The target is pyrimidine dimer DNA glycosylase.

Target sequence: MRMWLVPPSHMCRKHLLGEHVELHMLLGTLKKGKSITGFLSGGLIDPCRMYKRHGELVREMERRGYAHNSPLTEEECTEALRDYDCSTAHIDINANALELRRRCRECARLIPPEAVQS

Starting binder sequence: GLEEFTEILRDMLLDFMEDLNPEEFEDFFIEFARIFVKVIKGSTSEKEVEEIAEIMRKIWKEIKSQ

Here is the predicted structure of the unmutated complex.
Amino acid sequence: MRMWLVPPSHMCRKHLLGEHVELHMLLGTLKKGKSITGFLSGGLIDPCRMYKRHGELVREMERRGYAHNSPLTEEECTEALRDYDCSTAHIDINANALELRRRCRECARLIPPEAVQS
Amino acid sequence: GLEEFTEILRDMLLDFMEDLNPEEFEDFFIEFARIFVKVIKGSTSEKEVEEIAEIMRKIWKEIKSQ
Repeated sequence: MRMWLVPPSHMCRKHLLGEHVELHMLLGTLKKGKSITGFLSGGLIDPCRMYKRHGELVREMERRGYAHNSPLTEEECTEALRDYDCSTAHIDINANALELRRRCRECARLIPPEAVQS
Repeated sequence: GLEEFTEILRDMLLDFMEDLNPEEFEDFFIEFARIFVKVIKGSTSEKEVEEIAEIMRKIWKEIKSQ
């Protein structure tokens, strides 16, 4: 499970759809009470951003004409995160943009060089 | 078709390999496949879940053998 938090318009189809699936997986993992410690310690997820990020991904999927077949509601996210401390997560978005450019030629074409300068 | 989704699965598994312990990932195969089939394909078919899970295992073996 990984939240890139890169602007959805900068992500290729595969990574865009991939993060969308992974947010549903994160919600399901939280609802089952399964451990997310490895994902948190790796800087891979920020669970408190899950609902907002899902909306961002869906908006870009709709712009591209991609199907999305499962809603993710604010109520579900709020309930799943009821006892979660939002201060325990940190995601380096610039590092994620650099990594997407490294891993994926299509993302490298979509992510402008100035987006990864820091 | 399944071929399009196979490429998405491969990219997601490669991302997991860069970031996660292999032992933690095995616990996700069936659950991940179920969520993937539901969210992307709009299906609750256990047959499709098993197909996706098997694709993930094959990709996983390929990645680990490198």

All structures and effects on binding described here come from a prediction model, not from laboratory measurement.

## Variant 1

Given isoleucine in place of the binder's Met12, arginine in place of Glu18 and leucine in place of Lys41, the model expects essentially unaltered binding. Neither this variant nor the starting binder docks with confidence, so the tie says little about these positions. The starting sequence remains the working design.

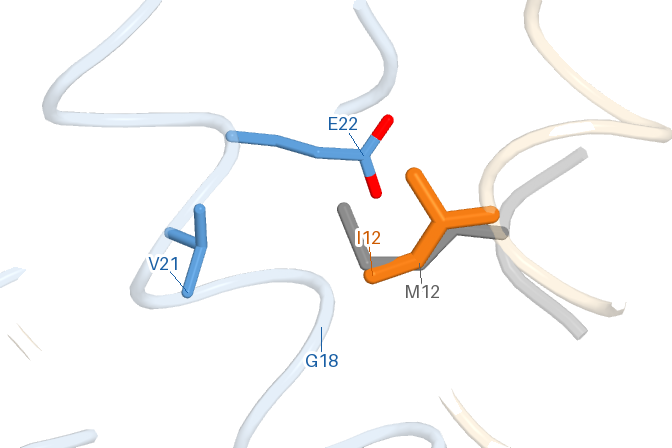
Isoleucine in place of Met12 beside target Gly18, Val21 and Glu22, with the old side chain gray, the new one orange and target residues blue. Only one of the repeated predictions is pictured each time, with dashes for its possible hydrogen bonds; the text goes by what most predictions agree on, which may be fewer bonds.

## Variant 2

Aspartate in place of the binder's Met12 pushes predicted binding downward. A short, charged side chain replaces a flexible hydrophobic one, but with neither version reliably placed, contacts cannot explain the drop. Met12 stays.

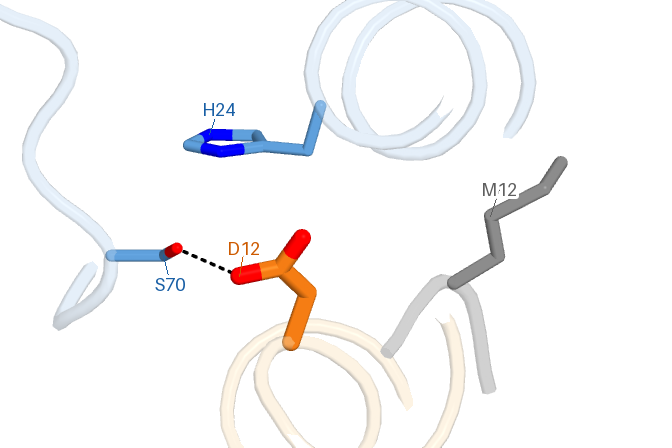
Aspartate in place of Met12 with target His24 and Ser70, the old binder laid onto the new pose.

## Variant 3

With isoleucine in place of the binder's Val39, the modelled interaction stays about level. The mutation adds one carbon to a branched side chain, and the binding position is still uncertain. It is not carried forward.

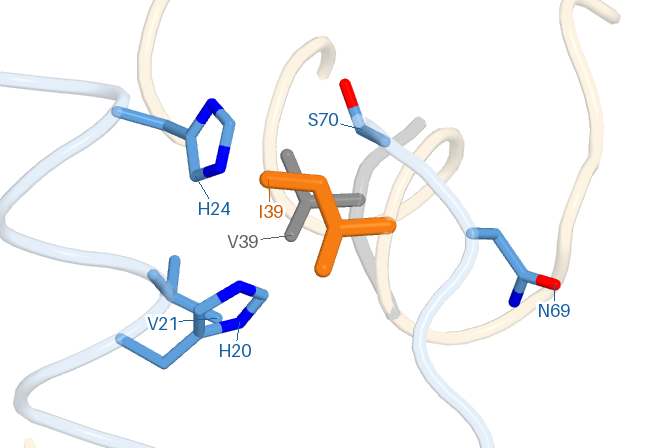
Isoleucine in place of Val39 with target His20, Val21, His24, Asn69 and Ser70.

## Variant 4

Given aspartate in place of the binder's Glu7, glutamine in place of Glu24 and tyrosine in place of Phe32, the model expects improved binding, and this becomes the working design.

The binder now takes up a defined position. Tyr32, on its second helix, rests against target Val21 and Met25, hydrophobic partners suited to an aromatic ring. Asp7, on the first helix, grazes target Lys14, while Gln24 sits in a loop without a consistent partner. Tyr32 has the most substantial contact, but the gain belongs to the mutations as a group.

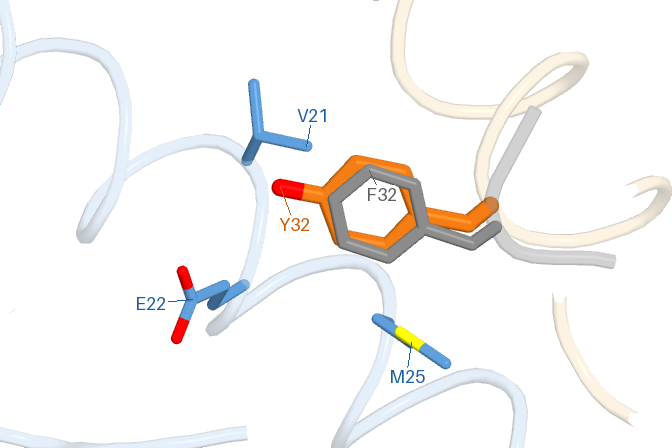
Tyrosine in place of Phe32 with target Val21, Glu22 and Met25.

## Variant 5

Tyrosine in place of the binder's Phe36, leucine in place of Val39 and glutamate in place of Lys41 push predicted binding sharply downward.

In the working design, Phe36 leans on target Val21, Val39 nestles among target His20, Val21, His24 and Ser70, and Lys41 only brushes target Asn69. The variant no longer docks reliably and is set aside. Disturbed packing around target Val21 is a plausible cause, though no single mutation is isolated.

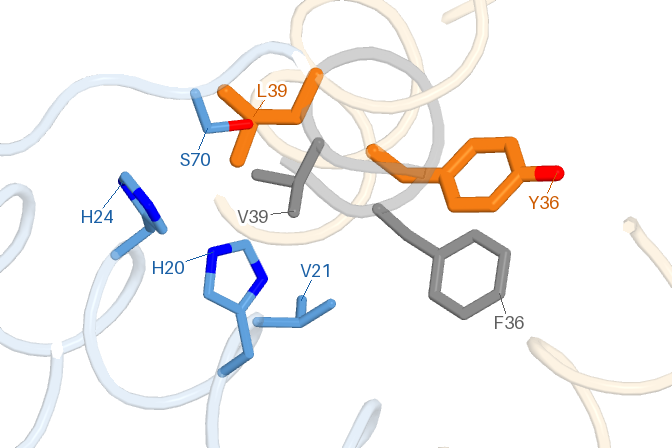
Leucine in place of Val39 and tyrosine in place of Phe36, with target His20, Val21, His24 and Ser70.

## Variant 6

With asparagine in place of the binder's Ile8, tryptophan in place of Met12 and glutamine in place of Glu31, the modelled interaction is greatly weakened.

Ile8 normally lies against target Lys14, Met12 covers target Gly18, Val21 and Glu22, and Glu31 forms a salt bridge with target Lys32. The variant makes the first polar, the second bulky and the third neutral. Any of these could explain why the model can no longer place the binder, and none is kept.

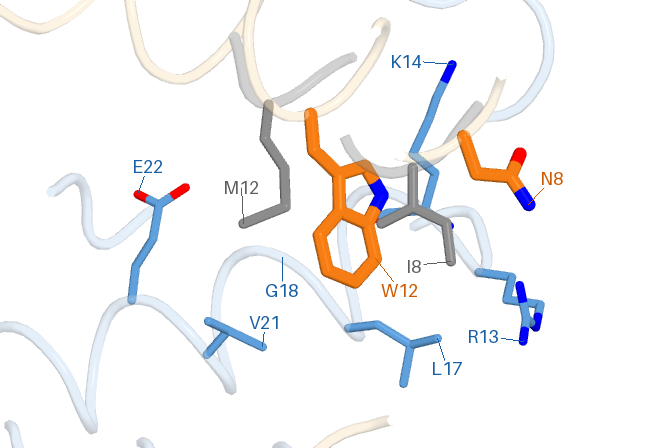
Tryptophan in place of Met12 and asparagine in place of Ile8, with target Arg13, Lys14, Leu17, Gly18, Val21 and Glu22.

## Variant 7

Given valine in place of the binder's Phe16, glycine in place of Glu18 and aspartate in place of Glu31, the model expects little change in binding.

Position 16 trades contact with target Glu22 for target Phe39. Gly18 gives up a salt bridge to target Arg102 and packing against Arg103, but also escapes the like charge of target Glu99. Asp31 keeps the bridge to target Lys32 and adds one to Lys34. Elsewhere, binder Tyr32 gains a hydrogen bond to target Glu22, and binder Phe28 leaves target Lys34. Gains and losses may cancel, and the working design stands.

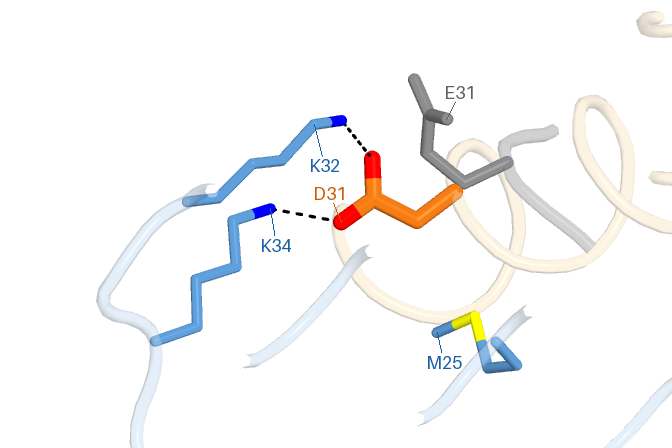
Aspartate in place of Glu31 with target Met25, Lys32 and Lys34.

## Variant 8

Glutamate in place of the binder's Asp7, isoleucine in place of Phe28 and phenylalanine in place of Tyr32 lower predicted binding.

The docking becomes uncertain again. Positions 7 and 32 revert to their starting residues, while position 28 loses the ring that lies against target Met25 and Lys34. The result fits a role for Asp7 or Tyr32, but Ile28 could equally be responsible. The variant is dropped.

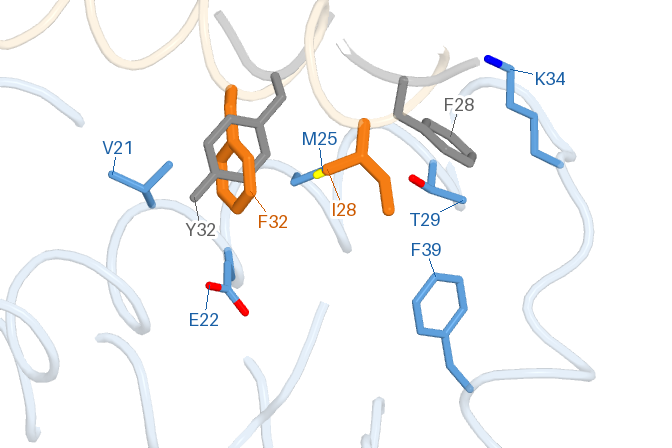
Phenylalanine in place of Tyr32 and isoleucine in place of Phe28, laid onto the earlier design's pose, with target Val21, Glu22, Met25, Thr29, Lys34 and Phe39.

## Variant 9

With arginine in place of the binder's Phe16, the modelled interaction is roughly preserved.

Where the ring rests on target Glu22, arginine forms a salt bridge, but it also approaches the positive charge of target Arg103. Binder Glu18 gains a bridge to that arginine, and binder Tyr32 a hydrogen bond to target Glu22. Attraction and repulsion may offset each other here. Phe16 stays, although the position appears tolerant.

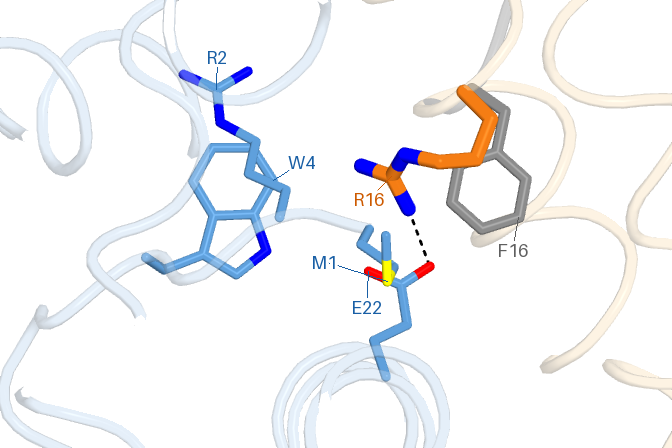
Arginine in place of Phe16 with target Met1, Arg2, Trp4 and Glu22.

## Variant 10

Given tyrosine in place of the binder's Phe36, the model expects greatly diminished binding.

One added hydroxyl on the ring that meets target Val21 is enough to leave the binder without a dependable placement. The site probably lacks either room or a polar partner for it. This mutation alone could account for the outcome of variant 5, and Phe36 is retained.

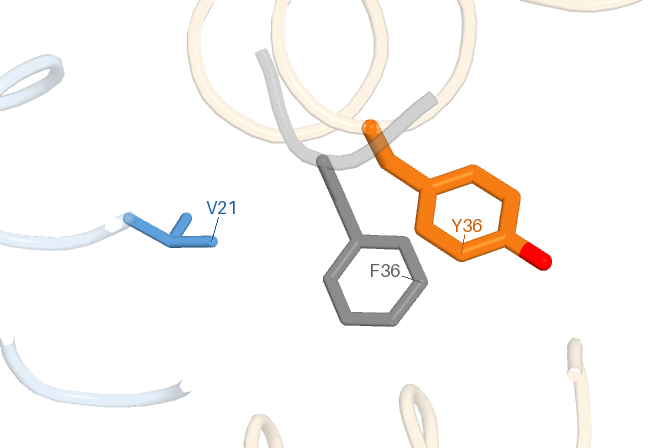
Tyrosine in place of Phe36 with target Val21.

## Variant 11

Alanine in place of the binder's Ile8 sends predicted binding steeply downward.

Isoleucine lies along target Lys14, whose long hydrocarbon stem can serve as a packing surface. Alanine is probably too short to cover it, and the defined docking disappears. Together with the asparagine in variant 6, this suggests a need for hydrophobic bulk. Ile8 stays.

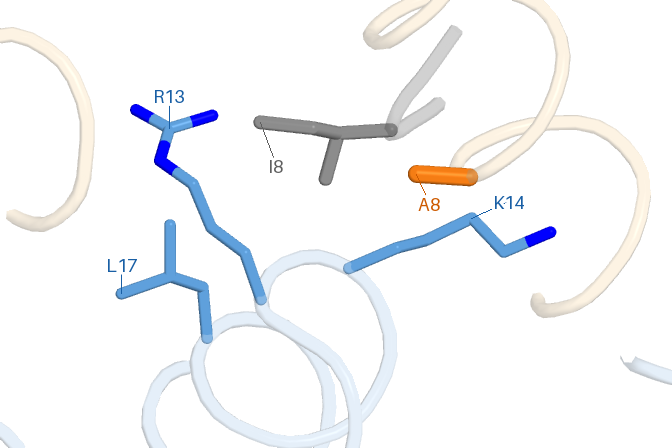
Alanine in place of Ile8 with target Arg13, Lys14 and Leu17.

## Variant 12

With tyrosine in place of the binder's Val39, the modelled interaction is weakened.

Valine fits among target His20, Val21, His24 and Ser70, whereas the tyrosine variant finds no convincing position. A large ring likely crowds this recess, so Val39 is kept.

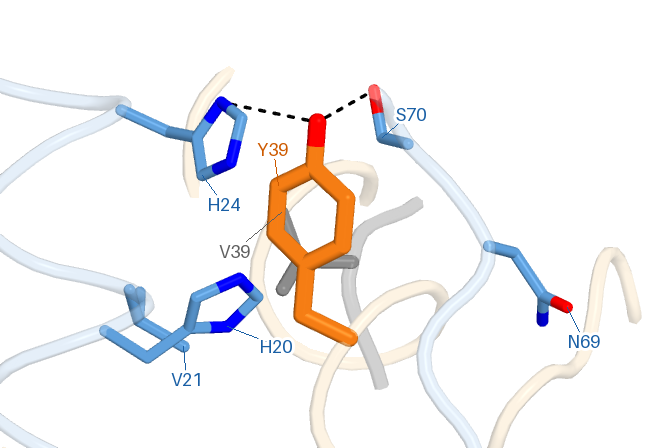
Tyrosine in place of Val39 with target His20, Val21, His24, Asn69 and Ser70.

## Variant 13

Given valine in place of the binder's Tyr32, valine in place of Ile35 and isoleucine in place of Val39, the model expects diminished binding.

These residues form a stripe along the second helix, facing the target helix that carries Val21, His24 and Met25. Ile35 meets the latter two. Shrinking two side chains and enlarging the third leaves the docking unresolved, suggesting that shape matters as well as hydrophobicity. None of the mutations goes forward.

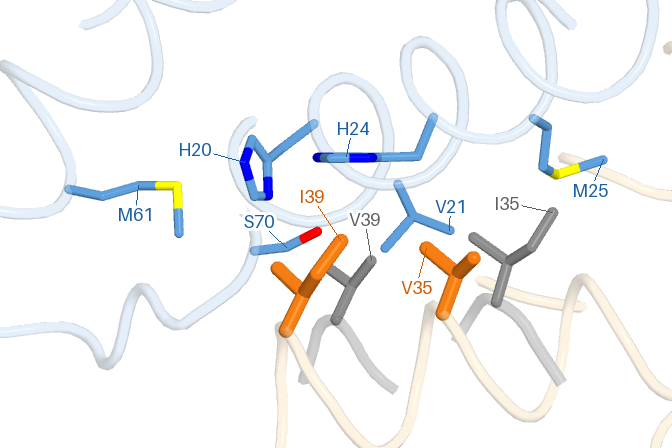
Isoleucine in place of Val39 and valine in place of Ile35, with target His20, Val21, His24, Met25, Met61 and Ser70.

## Variant 14

Arginine in place of the binder's Phe28 pushes predicted binding strongly upward, making this the working design.

Phenylalanine lies against target Met25 and Lys34. Arginine gives up Met25, stays alongside Lys34 and hydrogen-bonds to the backbone of target Ser35. Its length and hydrogen-bond donors seem to suit this loop despite the neighboring lysine's charge. New packing also appears elsewhere: binder Ile8 reaches target Leu17, binder Leu20 meets target Leu44, and binder Glu31 settles against target Lys32. The backbone bond may help seat the whole binder.

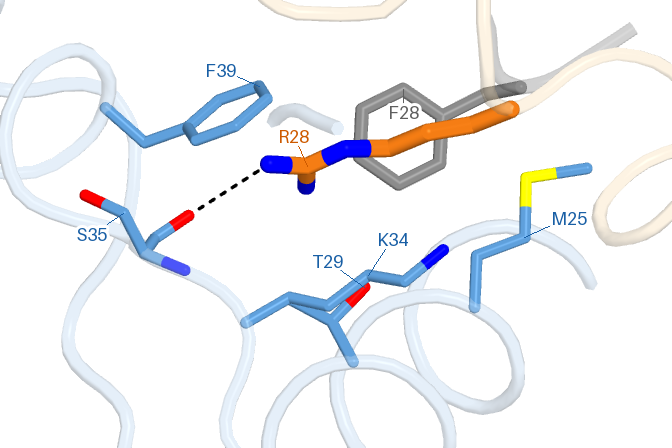
Arginine in place of Phe28 with target Met25, Thr29, Lys34, Ser35 and Phe39.

## Variant 15

With isoleucine in place of the binder's Thr6, leucine in place of Ile35 and isoleucine in place of Val49, the modelled interaction is much weaker.

Leu35 still meets target His24 and Met25, and positions 6 and 49 have no stable target contact before or after. On the binder's first helix, however, Asp7 leaves target Lys14, Ile8 leaves target Leu17, and Asp11 trades its hydrogen bond to target His15 for a bridge to Lys14. The binder may shift slightly, but the contacts do not identify which mutation is responsible. The working design is unchanged.

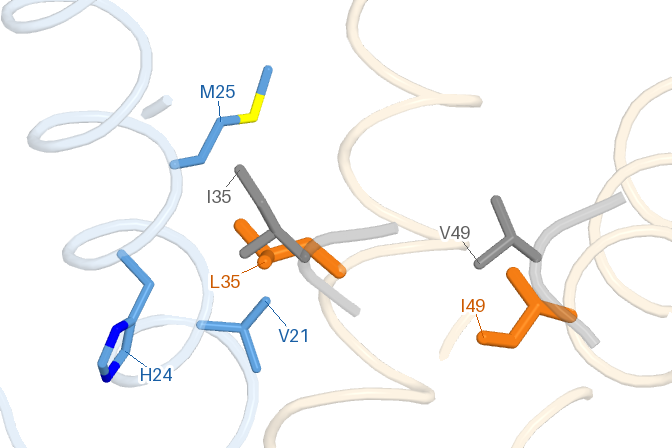
Leucine in place of Ile35 and isoleucine in place of Val49, with target Val21, His24 and Met25.

## Variant 16

Given glutamine in place of the binder's Asp15, valine in place of Ile40 and isoleucine in place of Val49, the model expects far poorer binding.

Asp15 hydrogen-bonds to target His15 and forms a salt bridge with target Arg103. Neutral glutamine loses both, touching target Arg2 and bonding to Glu22 instead. Val40 only skims target Val21, where isoleucine packs properly, and position 49, on the third helix, still makes no lasting contact. Binder Asp11 picks up the bridge to target Arg103, while binder Met12 leaves target Gly18.

Lost charge and lost bulk are both plausible causes. Ile49 also appears in variant 15, so an effect within the binder cannot be excluded. The variant is not kept.

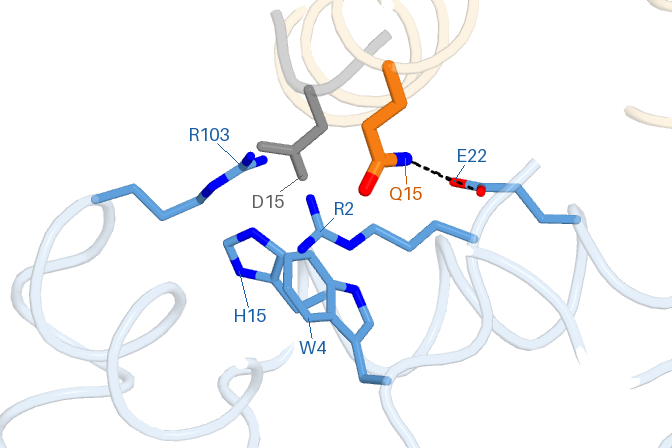
Glutamine in place of Asp15 with target Arg2, Trp4, His15, Glu22 and Arg103.

## Variant 17

Methionine in place of the binder's Phe36 drives predicted binding far down.

Methionine still touches target Val21, but binder Met12 loses target Glu22 and Met25, and binder Asp7 loses target Lys14. New contacts from binder Arg28, Glu31 and Tyr32 apparently do not compensate. Taken with the tyrosine result, this suggests that a rigid, wholly nonpolar ring helps hold the interface in register. Phe36 stays.

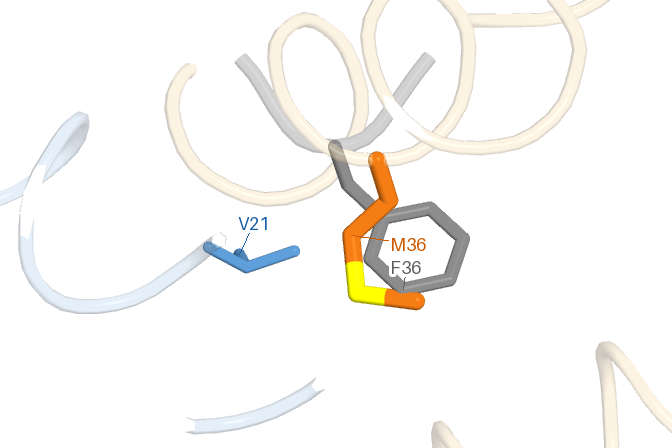
Methionine in place of Phe36 with target Val21.

## The resulting design

The best design is variant 14, which differs from the start at Asp7, Gln24, Arg28 and Tyr32. It has a confidently modelled interface and far better predicted binding.

Final binder sequence: GLEEFTDILRDMLLDFMEDLNPEQFEDRFIEYARIFVKVIKGSTSEKEVEEIAEIMRKIWKEIKSQ

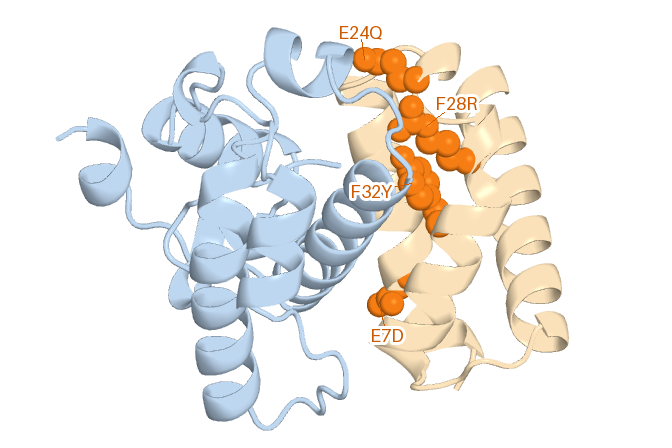
The whole final complex, with the target pale blue, the binder pale orange and side chains that differ from the start as orange spheres.

## What the target wants

The predictions favor closely fitted hydrophobic packing along the target helix from Lys14 to Met25. Single mutations support a sizeable hydrophobic residue at binder position 8, against target Lys14 and Leu17, phenylalanine at 36, against target Val21, and a compact residue such as valine at 39, beside target His24. Binder Met12, Tyr32, Ile35 and Ile40 complete this surface, though their individual roles are less certain.

At the rim, the clearest preference is for arginine at binder position 28, reaching the backbone of target Ser35. Acidic side chains complement the surrounding positive charges: binder Asp15 pairs with target Arg103, Asp19 with Arg2 and Arg103, and Glu31 with Lys32 and Lys34. That support comes mainly from modelled contacts. Binder positions 16 and 18 appear more forgiving.

The predictions argue against shrinking binder Ile8, putting aspartate at 12, adding a hydroxyl or substituting a flexible chain at 36, and placing a large ring at 39. Even conservative swaps on this face call for caution, since a residue can keep its own contacts while others across the interface slip.